# Swapping residues in a minibinder for a VapC family toxin

The target is a type II toxin-antitoxin system VapC family toxin from the DPANN group.

Target sequence: MNQEKPGTEQIIYYDTYALYAIALGQENYLSFIKGFHIKTSLMNLYELYYSLLRDGKEQLAERFLLRILPNCIEITPNIVKNAAKFRLQYSKLKLSYIDCLGYNIAKSHNIKFLTGDPGFRDLPEVIFVR

Starting minibinder: EEEEEEEDERIERRADRILREVMEEIEEEGGGGDDDEREKLRKMLKKFILKIFKAESEEEFQDAVRAFREVKRLTDGDDEIAARVLRALLAQ

Here is the predicted structure of the unmutated complex.
Amino acid sequence: MNQEKPGTEQIIYYDTYALYAIALGQENYLSFIKGFHIKTSLMNLYELYYSLLRDGKEQLAERFLLRILPNCIEITPNIVKNAAKFRLQYSKLKLSYIDCLGYNIAKSHNIKFLTGDPGFRDLPEVIFVR
Amino acid sequence: EEEEEEEDERIERRADRILREVMEEIEEEGGGGDDDEREKLRKMLKKFILKIFKAESEEEFQDAVRAFREVKRLTDGDDEIAARVLRALLAQ
Repeated sequence: MNQEKPGTEQIIYYDTYALYAIALGQENYLSFIKGFHIKTSLMNLYELYYSLLRDGKEQLAERFLLRILPNCIEITPNIVKNAAKFRLQYSKLKLSYIDCLGYNIAKSHNIKFLTGDPGFRDLPEVIFVR
Repeated sequence: EEEEEEEDERIERRADRILREVMEEIEEEGGGGDDDEREKLRKMLKKFILKIFKAESEEEFQDAVRAFREVKRLTDGDDEIAARVLRALLAQ
């Protein structure tokens, strides 16, 4: 259609909750396969790797890390500053440091933030999937 | 019509690529059974992958979800094979 460019997939930033659900084969993220390209960051992968280690799934953690690693966006000083200000502004929501970084990476790149964390549900540019 | 056929072929090639990757991972870990069991699994996984890529309506999407659940059920409740497919789909 005149609003859609051929071959363009929507880029979405995946938080740790989303990555963890996908790593374990949970079906609630199936709707984001067609037409989407994933981005995330090393901080989300750090948290993901830890979570999978805690579950005793080191081989899975290694394979999935390597598979997603090329899709990481760099954390810049401006993102650090914006994430810190954001977390302070929304301190009553008790959002994690890593989620605040991820949300602000997504915001700085003008892409949507895909999360299973209900704390983000009503924030702008969020796709909430439990 | 030519664009639709080209898109279908593109989808088929993407599905085959994902399927090949998943089946290779399964074989590397010593799974998948004999040739007959592996071919049945391959067909089941391809069916799911095509359904998810081609789904355009809620009903078609739910059909893809049912195919995904069937993969999980037929692999003895070990969700690892279904998870491999989902991970491969995501990284594409």

Nothing here is measured in a lab: every structure and outcome is a computed prediction.

## 1. Lys72→His

Q: Does Lys72→His leave predicted binding unchanged?

A: No, it goes down, so we keep the starting sequence as our template, the best design so far. Lys72, in the binder's third helix, only grazes the target's Gly25. The histidine design has no reliable placement, and so faint a contact hardly explains why.

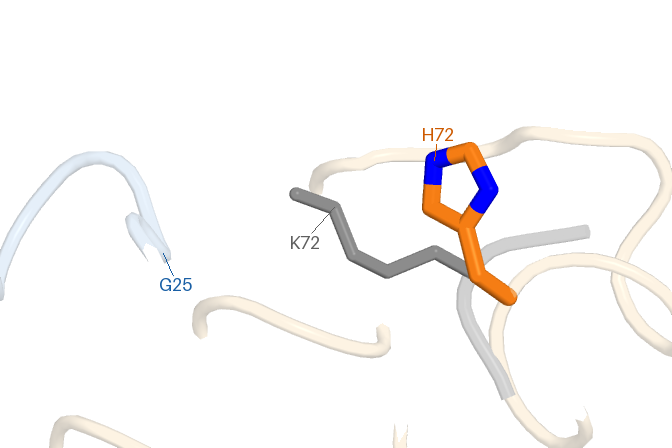
Lys72→His near Gly25, with the old side chain gray, the new one orange and target residues blue. The close-ups each come from a single predicted structure, whose polar contacts are dashed; a bond that most other predictions lack is treated as absent in the text.

## 2. Arg14→Tyr/Leu86→Arg

Q: Would ordering Arg14→Tyr/Leu86→Arg give us a better predicted binder?

A: No, a worse one, with no dependable pose. In the template, Arg14 in helix 1 forms a salt bridge with the target's Glu9, while Leu86 in helix 4 rests against its Ile22, Gly25, Leu30 and Ile33. Arginine probably suits that greasy patch poorly, but either swap could be responsible.

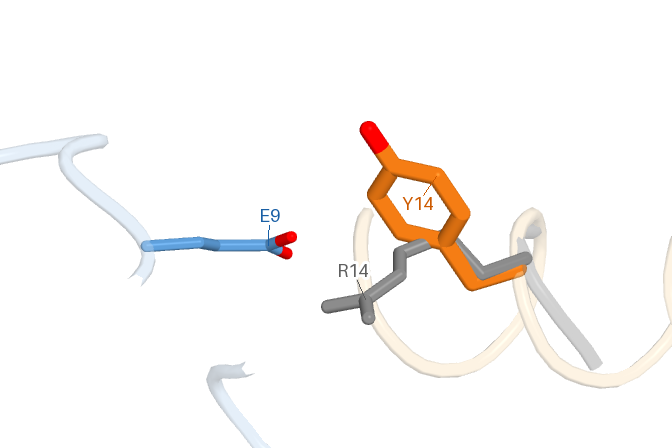
Arg14→Tyr beside the target's Glu9, overlaid on the earlier pose.

## 3. Glu25→Met/Phe61→Leu

Q: Is Glu25→Met/Phe61→Leu predicted to bind better or worse than the template?

A: Worse, and its placement is uncertain. Methionine cannot keep Glu25's salt bridge to the target's Arg67. In helix 3, leucine replaces a ring lying against the target's Leu30 and Ser31. Either loss might matter.

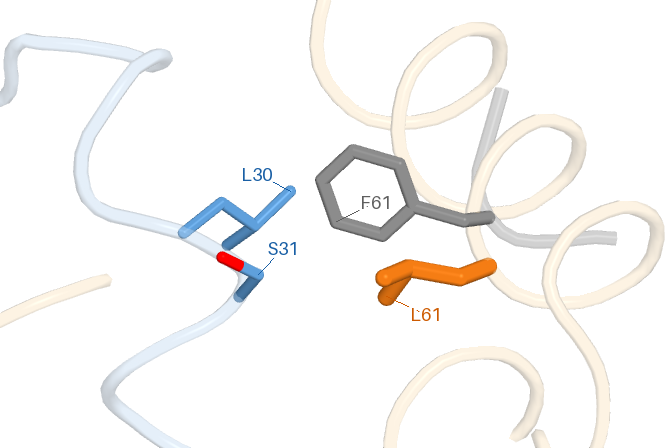
Phe61→Leu beside the target's Leu30 and Ser31.

## 4. Leu89→Ala

Q: How does Leu89→Ala stack up against the template on predicted binding?

A: Ahead of it, so this becomes the template. Both side chains touch the target's Ile33 from helix 4, while the binder's Leu86 loses contact with the target's Ile22. A methyl group seems sufficient here, though the contacts don't explain the gain.

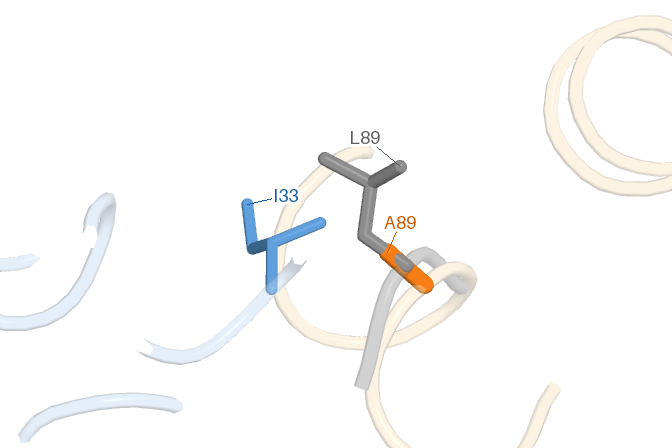
Leu89→Ala beside the target's Ile33.

## 5. Ala83→Trp/Ala89→Pro

Q: Is modelled binding worse or better with Ala83→Trp/Ala89→Pro?

A: Much worse, with no trustworthy pose. These helix 4 alanines touch the target's Leu24 and Ile33, respectively. Tryptophan may crowd the interface and proline may disrupt the helix, but we cannot separate their effects.

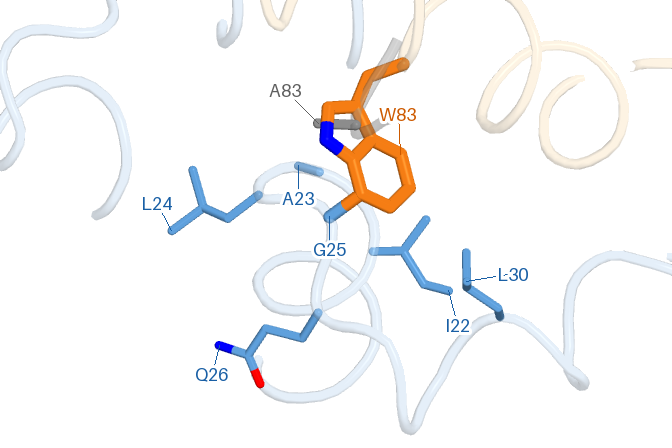
Ala83→Trp beside the target's Ile22 through Gln26 and Leu30.

## 6. Arg87→Leu

Q: Briefly, what is the expected effect of Arg87→Leu on binding?

A: A large enhancement, and we carry it forward. From helix 4, arginine hydrogen-bonds to the target's Ala23 backbone and leans on Ala23, Leu60 and Phe64. Leucine instead nestles against Phe64, Arg67 and Ile68, plausibly supplying hydrophobic bulk without bringing positive charge near the target's arginines.

Elsewhere, the binder's Ala83 shifts from the target's Leu24 to Ala23 and Leu60. Its Lys72 gains a hydrogen bond to the target's Gly25 backbone, and its Arg14 loses the salt bridge.

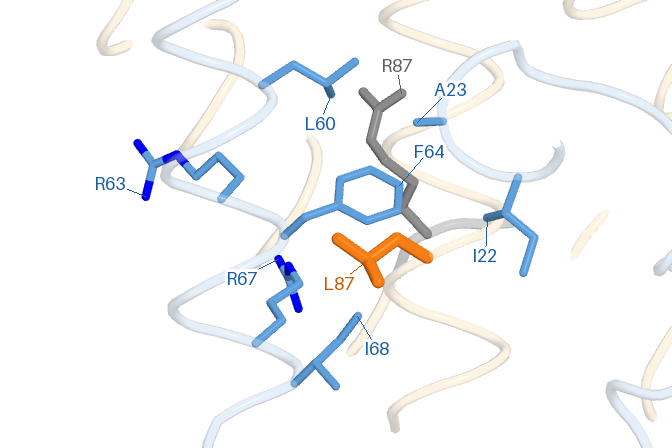
Arg87→Leu among target residues including Ala23, Leu60, Phe64, Arg67 and Ile68.

## 7. Ala88→Ile

Q: Does Ala88→Ile leave predicted binding unchanged?

A: Yes, essentially, so the template stays. Alanine in helix 4 just brushes the target's Arg67, while isoleucine presses against it, and the binder's Arg14 regains its salt bridge. More contact need not mean a better design.

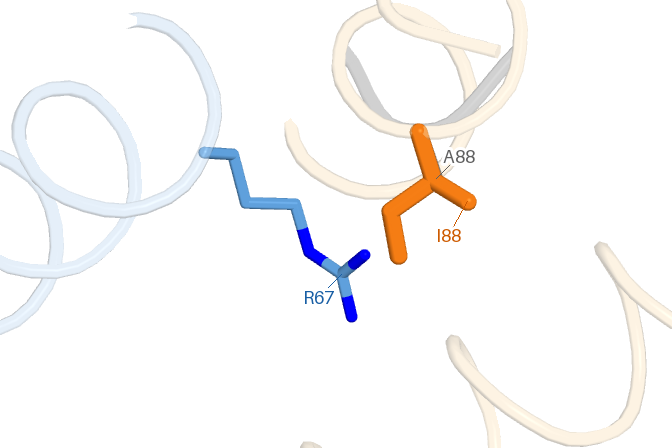
Ala88→Ile beside the target's Arg67.

## 8. Val65→Ala

Q: Would ordering Val65→Ala give us a better predicted binder?

A: No, a far worse one. Valine in helix 3 sits against the target's Leu30, whereas alanine touches Glu27 instead. The binder's Phe53 also loses the target's Ile33. Uncovering part of this hydrophobic patch is the likely cost.

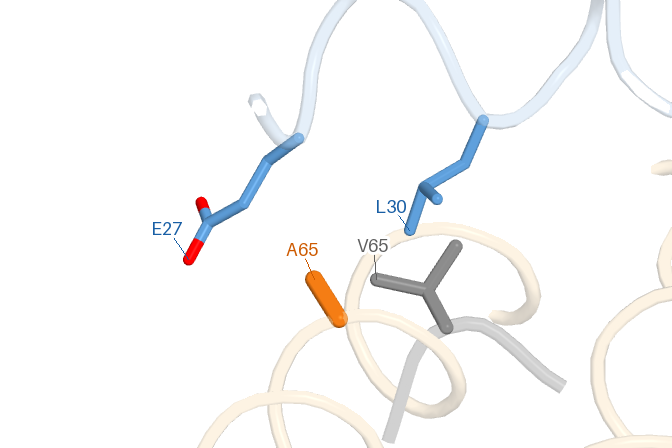
Val65→Ala near the target's Glu27 and Leu30.

## 9. Leu90→Trp

Q: Is Leu90→Trp predicted to bind better or worse than the template?

A: Worse. Leucine, late in helix 4, meets the target's Ile22, Phe32 and Ile33. Tryptophan keeps Ile22, hydrogen-bonds to Tyr14 and reaches Leu19, Ile38 and Ile68. However, it gives up Phe32 and Ile33, and the binder's Ile52 and Ala89 also lose Ile33. The bulky ring may pry that region apart.

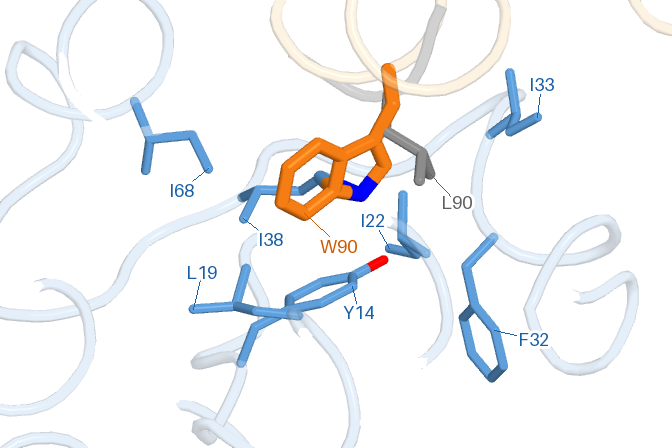
Leu90→Trp among the target's Tyr14, Leu19, Ile22, Phe32, Ile33, Ile38 and Ile68.

## 10. Arg17→Leu

Q: How does Arg17→Leu stack up against the template on predicted binding?

A: Roughly level, and we leave it aside. Neither side chain makes lasting contact with the target from this spot in helix 1, which probably explains the indifference.

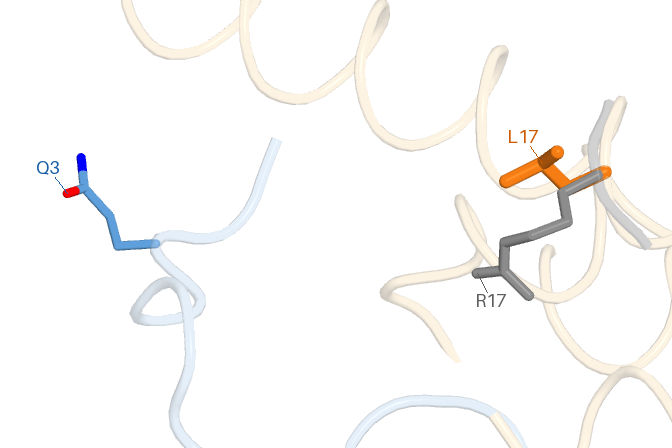
Arg17→Leu with the target's Gln3.

## 11. Glu21→Gln/Phe61→Tyr

Q: Is modelled binding worse or better with Glu21→Gln/Phe61→Tyr?

A: Worse. In helix 1, glutamine turns a salt bridge with the target's Arg67 into a hydrogen bond. Tyrosine keeps phenylalanine's contacts with the target's Leu30 and Ser31 and adds a hydrogen bond to the Ser31 backbone. The lost charge or the added hydroxyl could be responsible.

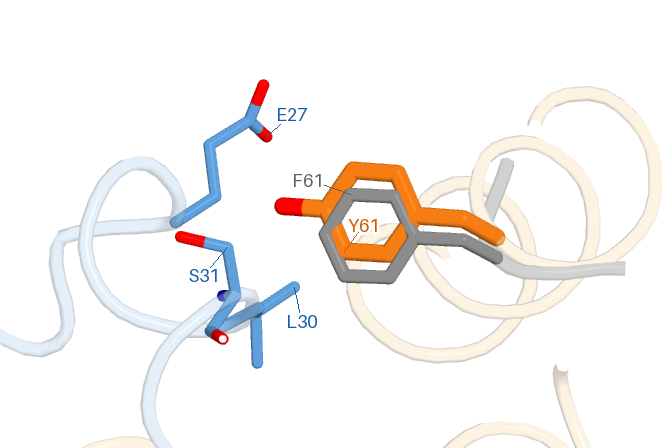
Phe61→Tyr near the target's Glu27, Leu30 and Ser31.

## 12. Ile52→Lys/Ala89→Gly

Q: In short, what should we expect Ile52→Lys/Ala89→Gly to do to binding?

A: Diminish it sharply, leaving no convincing pose. Ile52 in helix 2 covers the target's Leu30 and Ile33, and Ala89 also touches Ile33. Lysine brings charge to this nonpolar patch, while glycine removes a methyl group and may loosen its helix. Both could contribute.

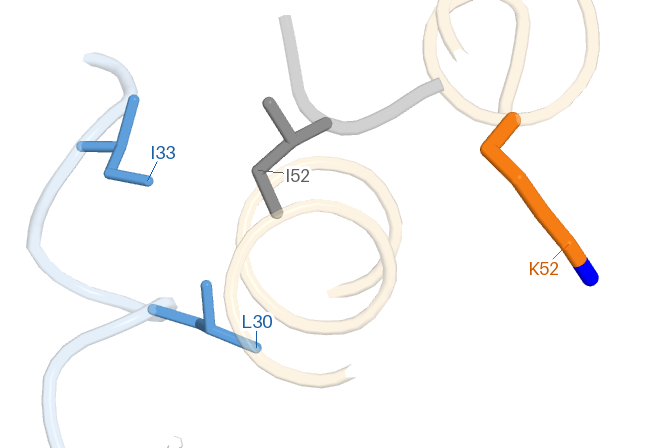
Ile52→Lys beside the target's Leu30 and Ile33, overlaid on the earlier pose.

## 13. Phe61→Ile

Q: Does Phe61→Ile leave predicted binding unchanged?

A: No, it falls steeply. Phenylalanine reaches the target's Leu30 and Ser31, but isoleucine holds no consistent contact, and the binder's Val65 loses Leu30 too. Being hydrophobic is apparently not enough: the ring's reach and shape seem to matter.

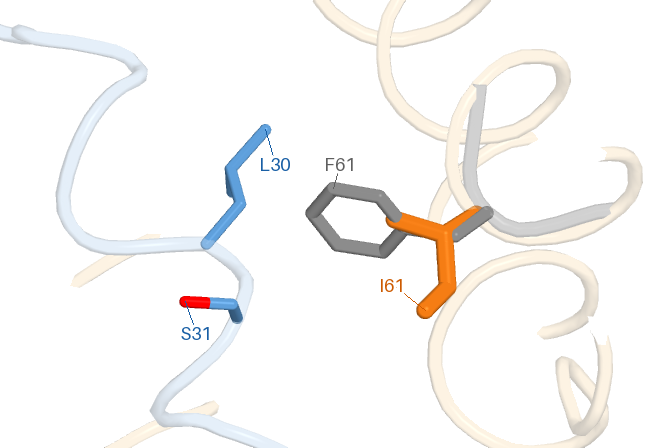
Phe61→Ile near the target's Leu30 and Ser31.

## 14. Leu87→Glu

Q: Would ordering Leu87→Glu give us a better predicted binder?

A: No, a much worse one. Glutamate forms salt bridges with the target's Arg63 and Arg67 and touches Leu60 and Phe64, but loses Ile68. The binder's Glu28 also loses its bridge to Arg63. Since arginine also trails leucine here, this site probably disfavors either charge.

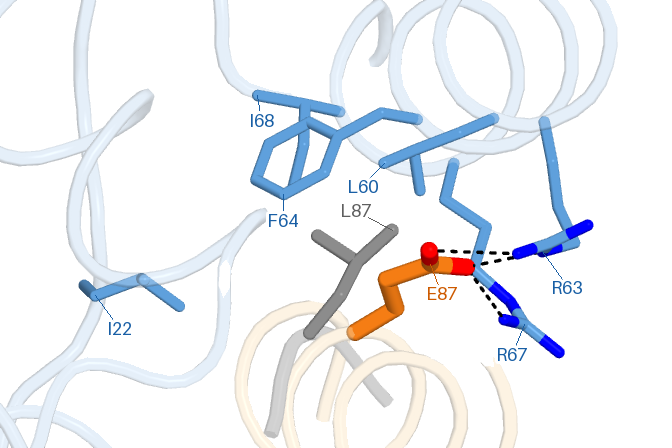
Leu87→Glu among the target's Ile22, Leu60, Arg63, Phe64, Arg67 and Ile68.

## 15. Leu87→Gly

Q: Is Leu87→Gly predicted to bind better or worse than the template?

A: Far worse. Glycine scarcely reaches the target's Phe64 and Arg67 and misses Ile68, and the binder's Phe48 and Phe53 lose their hold on the target's Leu30 and Ile33. Leucine's advantage therefore seems to involve filling space and supporting the helix, as well as being uncharged.

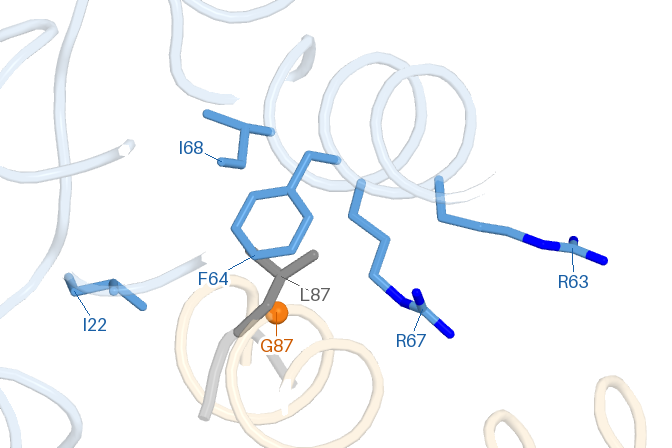
Leu87→Gly among the target's Ile22, Arg63, Phe64, Arg67 and Ile68.

## 16. Glu29→Asp/Glu80→Asp

Q: How does Glu29→Asp/Glu80→Asp stack up against the template on predicted binding?

A: Ahead of it, and we keep both swaps. In helix 1, Asp29 preserves glutamate's contact with the target's Gln59 and its salt bridge to Arg63. In the loop before helix 4, Glu80 only skims the target's Lys57 and Leu60, while Asp80 settles against both and forms a salt bridge with Lys57. The binder's Ala83 also gains the target's Phe64. The new bridge may help, but neither swap is tested alone.

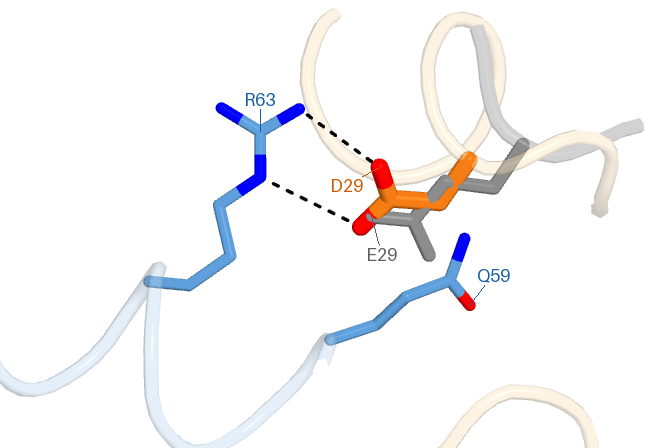
Glu29→Asp beside the target's Gln59 and Arg63.

## What this target wants from a binder

The best design carries Glu29→Asp/Glu80→Asp/Arg87→Leu/Leu89→Ala. It is predicted to bind far better than the start, with a confidently modelled interface.

Final minibinder: EEEEEEEDERIERRADRILREVMEEIEEDGGGGDDDEREKLRKMLKKFILKIFKAESEEEFQDAVRAFREVKRLTDGDDDIAARVLLAALAQ

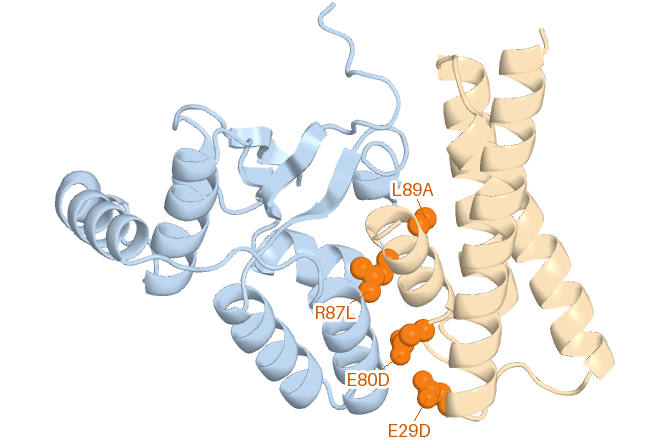
The final complex, with the target pale blue, the binder pale orange and changed side chains as orange spheres.

The predictions favor a fitted hydrophobic center. The binder's Leu87 faces the target's Phe64, Arg67 and Ile68, and its Phe61 and Val65 cover the target's Leu30. Binder residues Ile52, Leu86, Leu90 and a small Ala89 meet the patch around the target's Ile22 and Ile33.

Around that center, the favored design offers acids to the target's basic residues: Glu21 and Glu25 to Arg67, Glu28 and Asp29 to Arg63, and Asp80 to Lys57. None is tested individually. The binder's Lys72 is preferred over histidine, while positions 17 and 88 tolerate the swaps tried.

In the binder, the predictions argue against charge or glycine at 87, isoleucine at 61, alanine at 65 and tryptophan at 90. Paired swaps also cast doubt on charge at 52 or 86, bulk at 83 and helix breakers at 89. New hydrogen bonds and salt bridges do not appear to repay a poorer hydrophobic fit.